Target, an acyl-CoA dehydrogenase from an unclassified Microbacterium: MTRKPTGPRIKNADRPTHAVVSLANDLSELIDAATPLANRARGLDLRATARQVEKIAVQLDVMRTVLVAEGEPQLDVARAYADVCADRLAVHGGYIGRVALARA

Starting binder, a nanobody: QVQLVESGGGLVQAGDSLRLSCAASGRIRGIYIMGWFRQAPGKERERVASIRAFSGRTDYADSVKGRFTISRDNAKRTLYLQMNTLKPEDTAVYYCAAAKVSSDTYWGQGTQVTVSS

Predicted starting complex, target first:
């Protein structure tokens, strides 16, 4: 029952590194940003646009899952993928904004 | 409301270096690109440098390539612009910007950089 407090408690090697955790959190934030964008598209009756935005969010979630499972070997791929997905979201964001302005 | 705040501007001589900083007062979700812009009196605002939020890939205006370096703190929400070999034509108000995927862009108040010959 007695614990042995003299052993080392700090491990140098850890499965998720700071870089992996940081990117996974960034991906989560990007996924969360897609929700209000899809909602805005639906409010403007842009149903196809809303579906595309939601599809991108799913793709980001898959990449985040792979990143967390596989760690640092996936860092560069996930970074590049996030850039591409963010660009795609931004294209839709711009379109949604233009439609909203035109109908205001 | 989250604000971007620039610092580090000032009056310097040609050939000098200067480092600009930009800090956010809070969290901005959905940022995919950040950058520095500048506007000289009587001219249009122009992009100076940009950095991709996820890959860190950078891009520069031709007029500053090799002299300026954009960077981002790994752990903090701070953006930097290292400006080397400054020229009088670099004189401008420098603005920090961050763009969301929703197309909203956040801008700082600007910081004056004046380069005397």
């Amino acid at each position: 029952m007695t614990r042995k407090p003299t052993g080392p408690r700090i491990k140098n090697a850890d499965r998720p590194t700071h870089a992996v955790v940081s990117l996974a959190n960034d991906l989560s934030e990007l996924i969360d940003a897609a929700t209000p964008l899809a909602n805005r598209a639906r409010g403007l009756d842009l149903r196809a646009t809303a579906r595309q935005v939601e599809k991108i969010a799913v793709q980001l979630d898959v990449m985040r899952t792979v990143l967390v499972a596989e760690g640092e070997p996936q860092l560069d791929v996930a970074r590049a993928y996030a850039d591409v997905c963010a660009d795609r979201l931004a294209v839709h964001g711009g379109y949604i904004g233009r439609v909203a302005l035109a109908r205001a | 409301q989250v604000q971007l705040v620039e610092s580090g501007g000032g009056l310097v001589q040609a050939g000098d270096s200067l480092r600009l900083s930009c800090a956010a007062s809070g969290r901005i979700r959905g940022i995919y690109i950040m950058g520095w812009f500048r506007q000289a009196p009587g001219k249009e605002r122009e992009r100076v440098a940009s950095i991709r939020a996820f890959s860190g890939r950078t891009d520069y205006a031709d007029s500053v390539k090799g002299r300026f370096t954009i960077s981002r703190d790994n752990a903090k929400r701070t953006l930097y612009l290292q400006m080397n070999t400054l020229k009088p034509e670099d004189t401008a108000v420098y603005y920090c910007a961050a763009a969301k995927v929703s197309s909203d862009t956040y801008w700082g108040q600007g910081t004056q950089v004046t380069v005397s010959s």

The site is helical, with acidic target residues (Asp26, Glu29, Asp83, Asp87) alongside nonpolar ones (Leu30, Ala82, Ala86, Leu89, Ala90). Numbering runs sequentially along each chain and follows no antibody scheme.

In the starting binder's CDR1 loop, Arg27 pairs with target Glu29, and Tyr32 rests on target Ala86 and Ala90. CDR2 contributes Arg52, Phe54 and Ser55, and CDR3 sets Val101 against target Ala86 and Leu89. All structures and binding outcomes here are computational estimates, and none has been measured.

## Candidate 1: positions 54, 55 and 101

Phe54→Tyr + Ser55→Glu + Val101→Trp gives far lower predicted affinity than the starting design. The variant cannot be placed reliably on the target, so its contacts are unknown. Glutamate may repel target Asp83, which the serine hydrogen-bonds, and the larger rings may crowd the site, but no single change can be blamed.

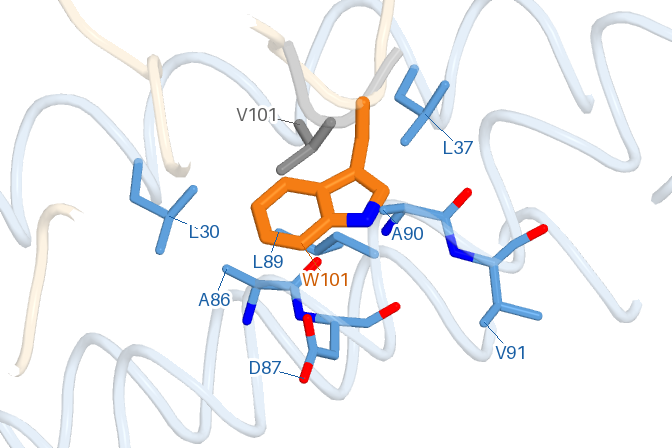
Val101→Trp laid onto the earlier pose near target Leu30, Ala86 and Leu89, with the old side chain gray, the new one orange and target residues blue. Here and below, any dashes link polar atoms that lie close in one sampled model; the description keeps to bonds found in a majority of the models.

## Candidate 2: position 54

With Phe54→Val, predicted affinity is about the same, and the starting design stays. Valine lies against target Asp26, Leu30 and Ala82 just as phenylalanine does, which suggests that this patch does not require an aromatic ring.

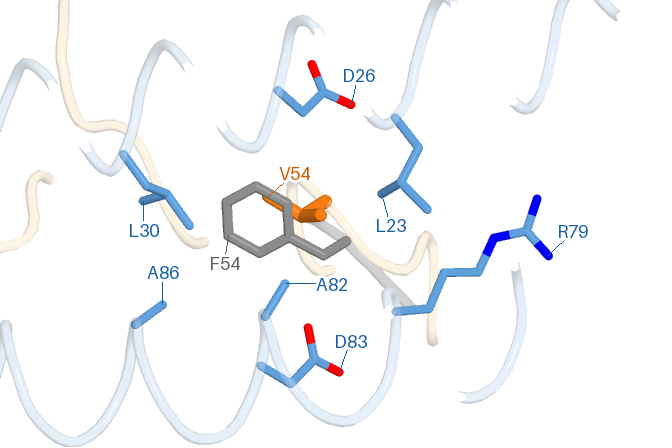
Phe54→Val beside target Asp26, Leu30 and Ala82.

## Candidate 3: position 54

Phe54→Lys makes predicted affinity much lower, and no dependable binding pose emerges. Although target aspartates are close, the likely problem is the cost of burying a charge against target Leu30 and Ala82.

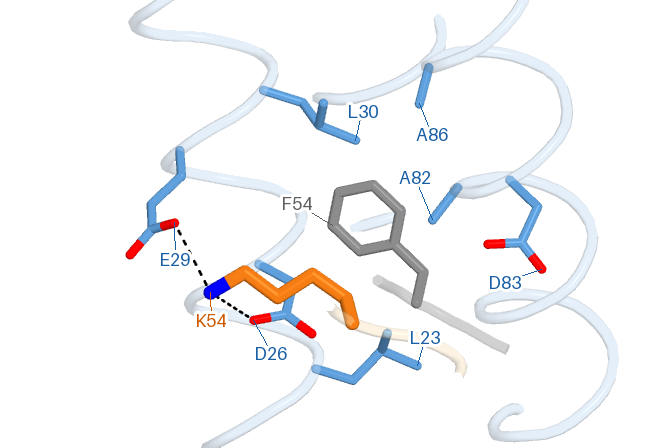
Phe54→Lys near target Asp26, Leu30, Ala82 and Asp83.

## Candidate 4: position 53

Ala53→Arg raises predicted affinity and gives the best design so far. The alanine in CDR2 has no lasting contact, whereas arginine forms salt bridges with target Asp26 and Glu29. Its long, positive side chain appears to put an idle position to use while leaving the neighboring phenylalanine in place.

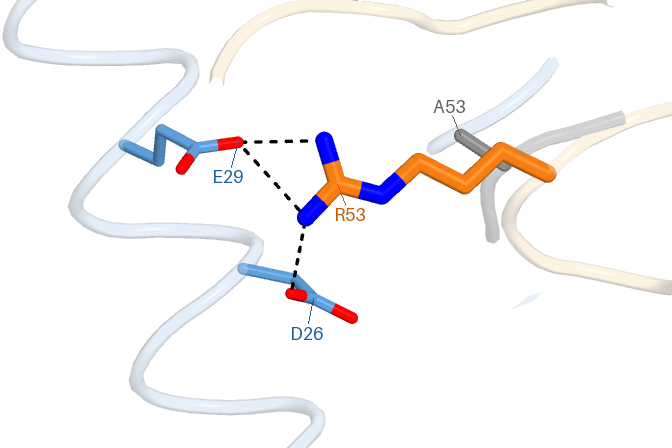
Ala53→Arg with target Asp26 and Glu29.

## Candidate 5: position 54

For Phe54→Glu, predicted affinity is lower than in the best design so far. There the ring covers target Asp26, Leu30, Arg79, Ala82 and Asp83. Glutamate keeps only the Ala82 packing and brings negative charge close to Asp83. Binder Arg52 and Arg57 gain salt bridges to that aspartate, apparently too little to compensate.

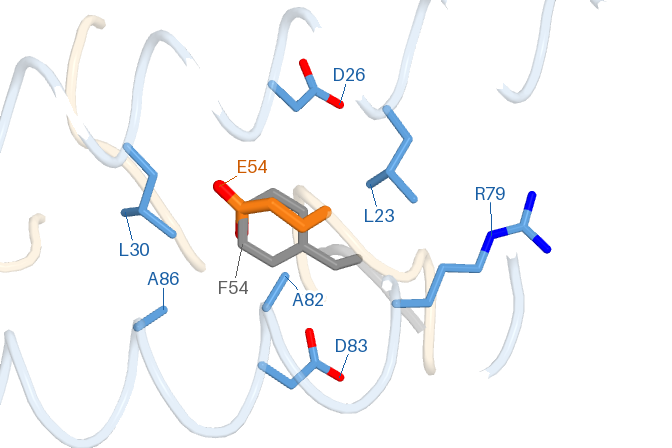
Phe54→Glu among target Leu30, Ala82 and Asp83.

## Candidate 6: position 103

Ser103→Gly brings higher predicted affinity and is carried forward with Arg53. Both versions of this CDR3 residue only graze target Ala90, Gly93 and Gly94, so local contacts do not explain the gain. Elsewhere, binder Tyr32 now leans on target Asp87, perhaps because glycine's flexibility lets the loops settle differently.

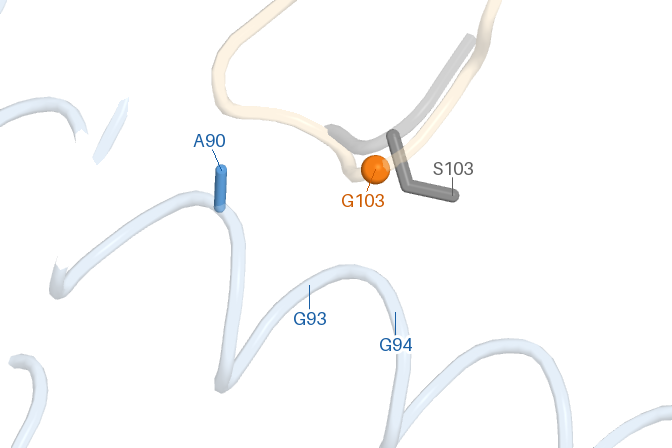
Ser103→Gly opposite target Ala90, Gly93 and Gly94.

## Candidate 7: position 28

Ile28→Thr leaves predicted affinity essentially unchanged and is not kept. Neither side chain at this CDR1 position engages the target consistently, which probably explains why added polarity matters little.

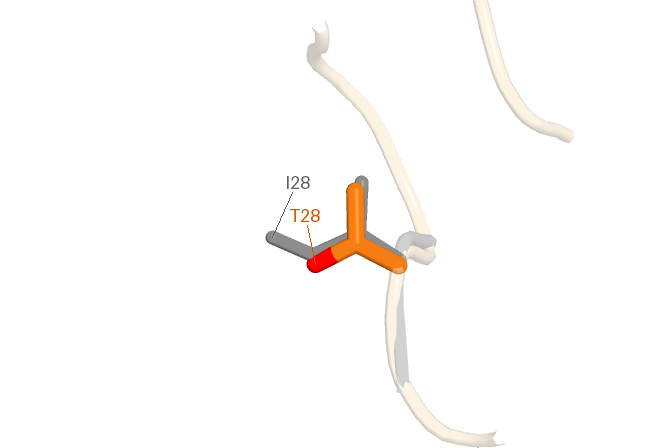
Ile28→Thr, with no target residue near enough to draw.

## Candidate 8: position 53

Arg53→Asp lowers predicted affinity. The salt bridges to target Asp26 and Glu29 disappear, and aspartate merely brushes target Asp83. Binder Arg29 and Gly30 also lose packing and a backbone hydrogen bond, respectively, with target Glu29, although binder Arg27 gains a salt bridge to it. Together with candidate 4, this points to a preference for positive charge here.

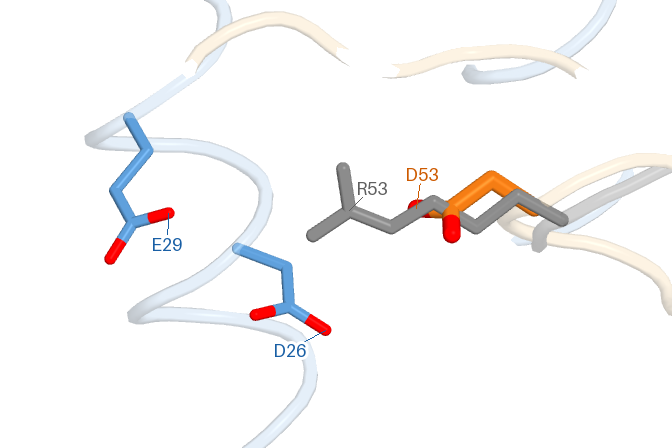
Arg53→Asp with target Asp26 and Glu29.

## Candidate 9: position 32

After Tyr32→Asp, predicted affinity is far lower. Tyrosine spans target Ala86, Asp87 and Ala90, while aspartate packs only against Ala86. It hydrogen-bonds to the Asp87 backbone, but also puts like charges close together, and binder Ser55 loses its contact with target Arg79. Lost packing and repulsion plausibly outweigh the new bond.

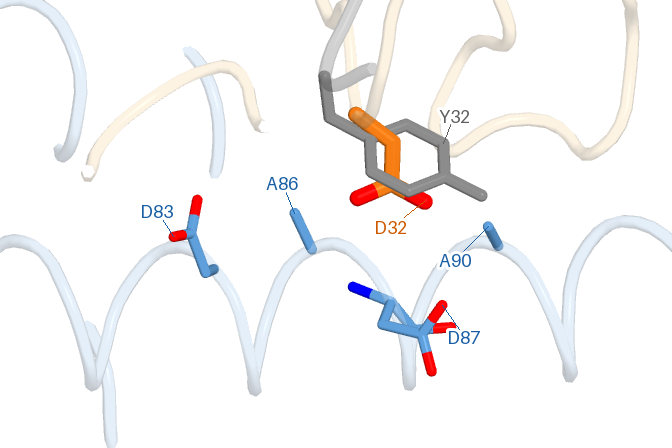
Tyr32→Asp beside target Ala86, Asp87 and Ala90.

## Candidate 10: position 102

Ser102→Trp yields similar predicted affinity, so serine stays. Serine skims target Leu37, Gly93 and Gly94. Tryptophan reaches from CDR3 to lie on target Ala33 and Leu37 and hydrogen-bonds to the Ala33 backbone. The added contacts bring no clear benefit, for reasons they do not reveal.

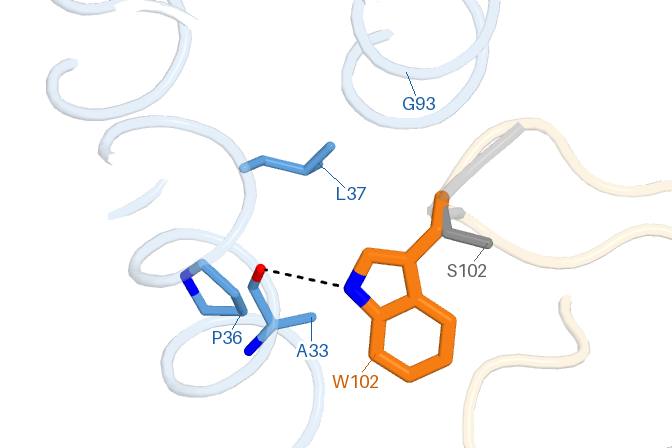
Ser102→Trp near target Ala33, Pro36 and Leu37.

## Candidate 11: positions 52, 99 and 102

With Arg52→Phe + Ala99→Arg + Ser102→Asp, predicted affinity is higher, and all three changes enter the best design so far. Phe52 keeps the packing against target Asp83 but gives up the salt bridge to target Asp87, which now hydrogen-bonds with binder Tyr32. In CDR3, Arg99 reaches target Ala90 where alanine had no stable contact, and Asp102 remains at the fringe.

Binder Gly30 loses its backbone hydrogen bond to target Glu29, and binder Val101 leaves target Leu89. The trade is favorable overall, but the credit cannot be assigned to one change.

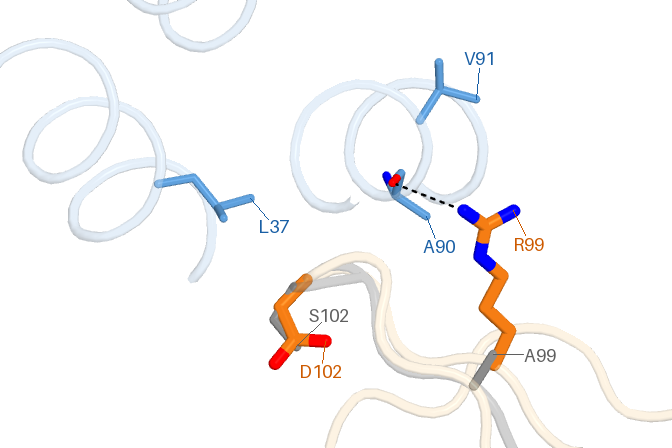
Ser102→Asp and Ala99→Arg with target Leu37, Ala90 and Val91.

## Candidate 12: position 32

Tyr32→Lys sharply lowers predicted affinity. Lysine still lies along target Ala86, Asp87 and Ala90, and replaces the hydrogen bond to Asp87 with a salt bridge. Binder Val101 even regains target Leu89. These contacts do not account for the drop; possibly a rigid, flat ring covers the alanines better than a flexible, charged chain.

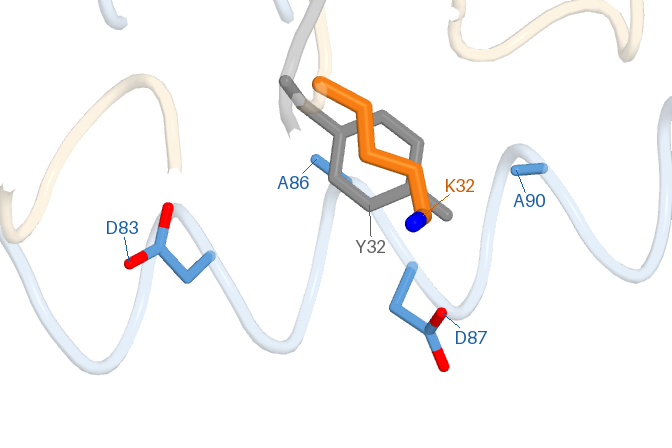
Tyr32→Lys alongside target Ala86, Asp87 and Ala90.

## Candidate 13: positions 32, 52 and 101

Tyr32→Ile + Phe52→Val + Val101→Lys results in much lower predicted affinity. Of tyrosine's target partners, Ile32 retains only Ala86. Val52 still meets target Asp83. Lys101 exchanges target Ala86 for Leu30, Ala33 and a salt bridge to Glu29. Losing the tyrosine is a plausible cause given candidates 9 and 12, though this combination does not isolate it.

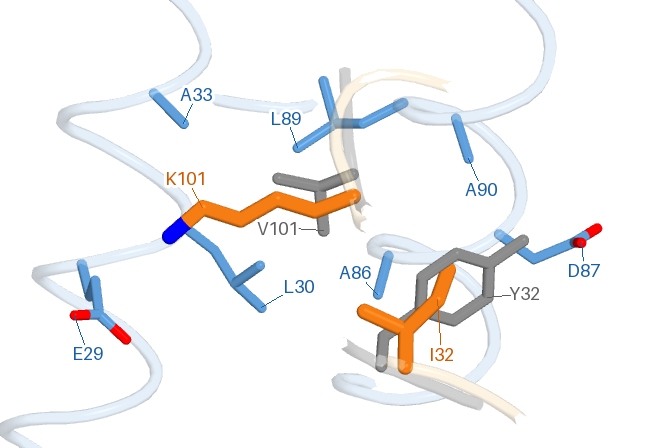
Val101→Lys and Tyr32→Ile with target Glu29, Leu30, Ala86 and Asp87.

## Candidate 14: position 55

For Ser55→Ile, predicted affinity is lower. Serine touches target Arg79 and hydrogen-bonds to target Asp83 through both backbone and side chain. Isoleucine keeps the backbone bond and adds packing with target Asp76 and Ala80, but has no hydroxyl. That small polar group seems worth more than the extra nonpolar surface.

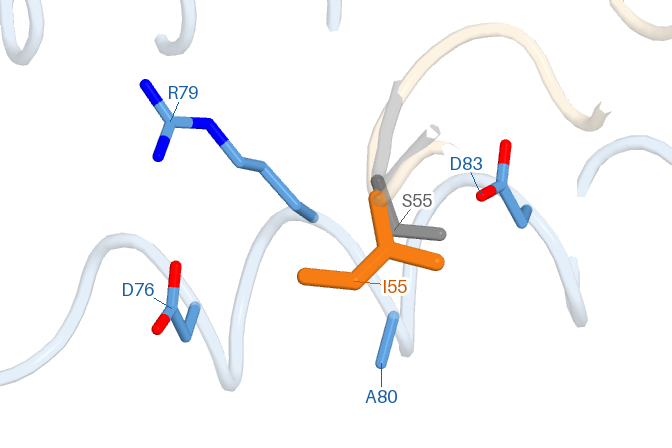
Ser55→Ile among target Asp76, Arg79, Ala80 and Asp83.

## Candidate 15: position 102

Asp102→Thr makes little difference to predicted affinity, and aspartate is retained. Both residues make only glancing contact with target Leu37, Ala90, Gly93 and Gly94, so the negative charge appears dispensable.

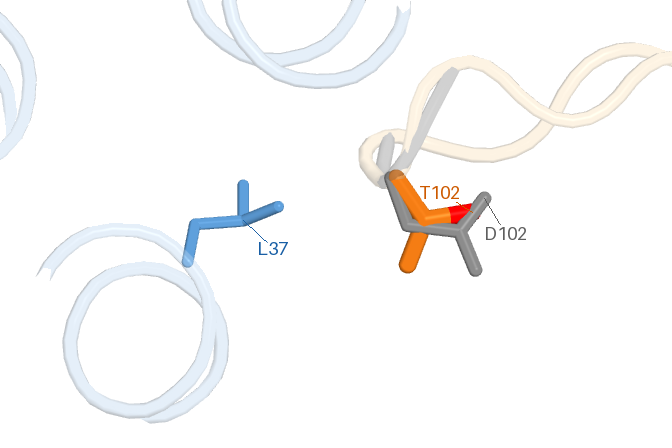
Asp102→Thr near target Leu37.

## Candidate 16: position 54

Phe54→Leu gives lower predicted affinity. Leucine keeps target Asp26 and Arg79 and picks up Leu23, but no longer packs against Leu30, Ala82 or Asp83. Binder Arg53 also loses its salt bridge to target Glu29. Valine, tolerated in the starting design, preserved the Leu30 and Ala82 contacts, so placement probably matters as well as hydrophobicity.

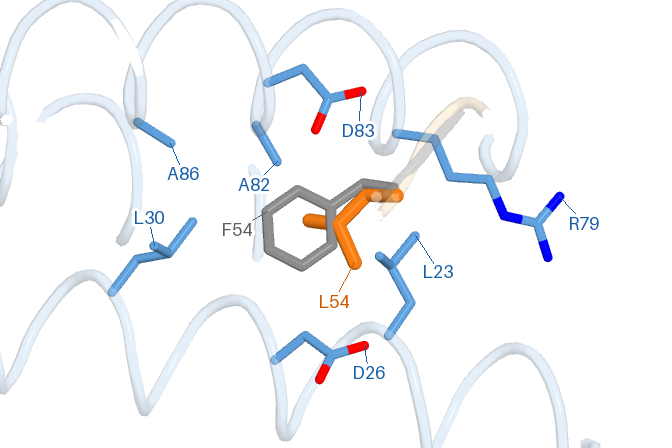
Phe54→Leu with target Leu23, Asp26, Leu30 and Arg79.

## Candidate 17: position 101

With Val101→Asn, predicted affinity holds about level, and valine stays. Asparagine preserves the packing with target Ala86 and the backbone-to-backbone hydrogen bond with target Ala90, and also reaches target Leu30. A bond made by the main chain may explain the tolerance.

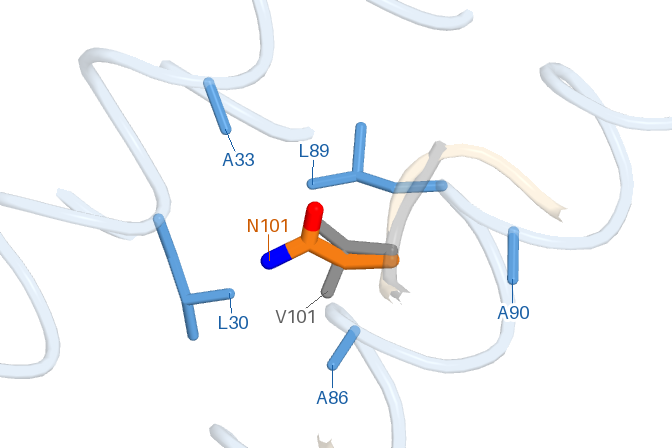
Val101→Asn beside target Leu30, Ala86 and Ala90.

## The final design

The best design overall is candidate 11, which carries Arg52→Phe + Ala53→Arg + Ala99→Arg + Ser102→Asp + Ser103→Gly. Its predicted affinity is far higher than the starting design's, and its interface is modelled with confidence.

Final sequence: QVQLVESGGGLVQAGDSLRLSCAASGRIRGIYIMGWFRQAPGKERERVASIFRFSGRTDYADSVKGRFTISRDNAKRTLYLQMNTLKPEDTAVYYCAARKVDGDTYWGQGTQVTVSS

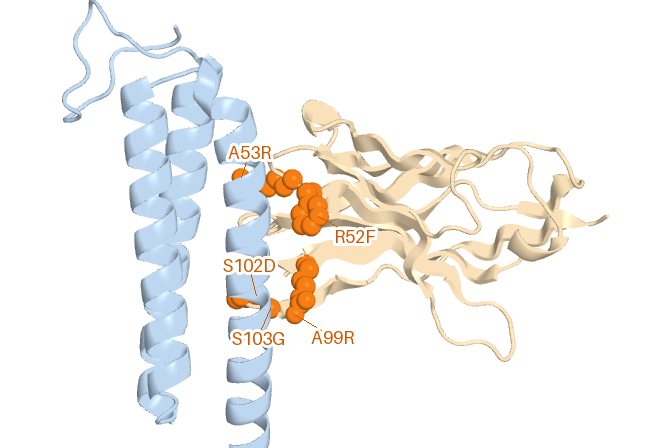
The final complex, with the target pale blue, the binder pale orange and side chains that differ from the start as orange spheres.

## What this target wants

The predictions favor tyrosine at binder position 32, lying across target Ala86, Asp87 and Ala90, and arginine at 53, pairing with target Asp26 and Glu29. Binder position 54 suits a nonpolar side chain that reaches target Leu30 and Ala82, and 55 suits a small hydrogen-bond donor for target Asp83. In CDR3, glycine is favored over serine at 103, while 101 and 102 accept some variety. Binder Phe52 and Arg99 contribute packing, but are supported only as part of a combination.

The predictions argue against acidic residues at binder positions 32, 53 and 54, and against trading the Ser55 hydroxyl for bulk. Lysine also fares poorly at 32 and 54, so even on this acidic site, positive charge seems useful only where it reaches the acids without displacing a well-fitted side chain.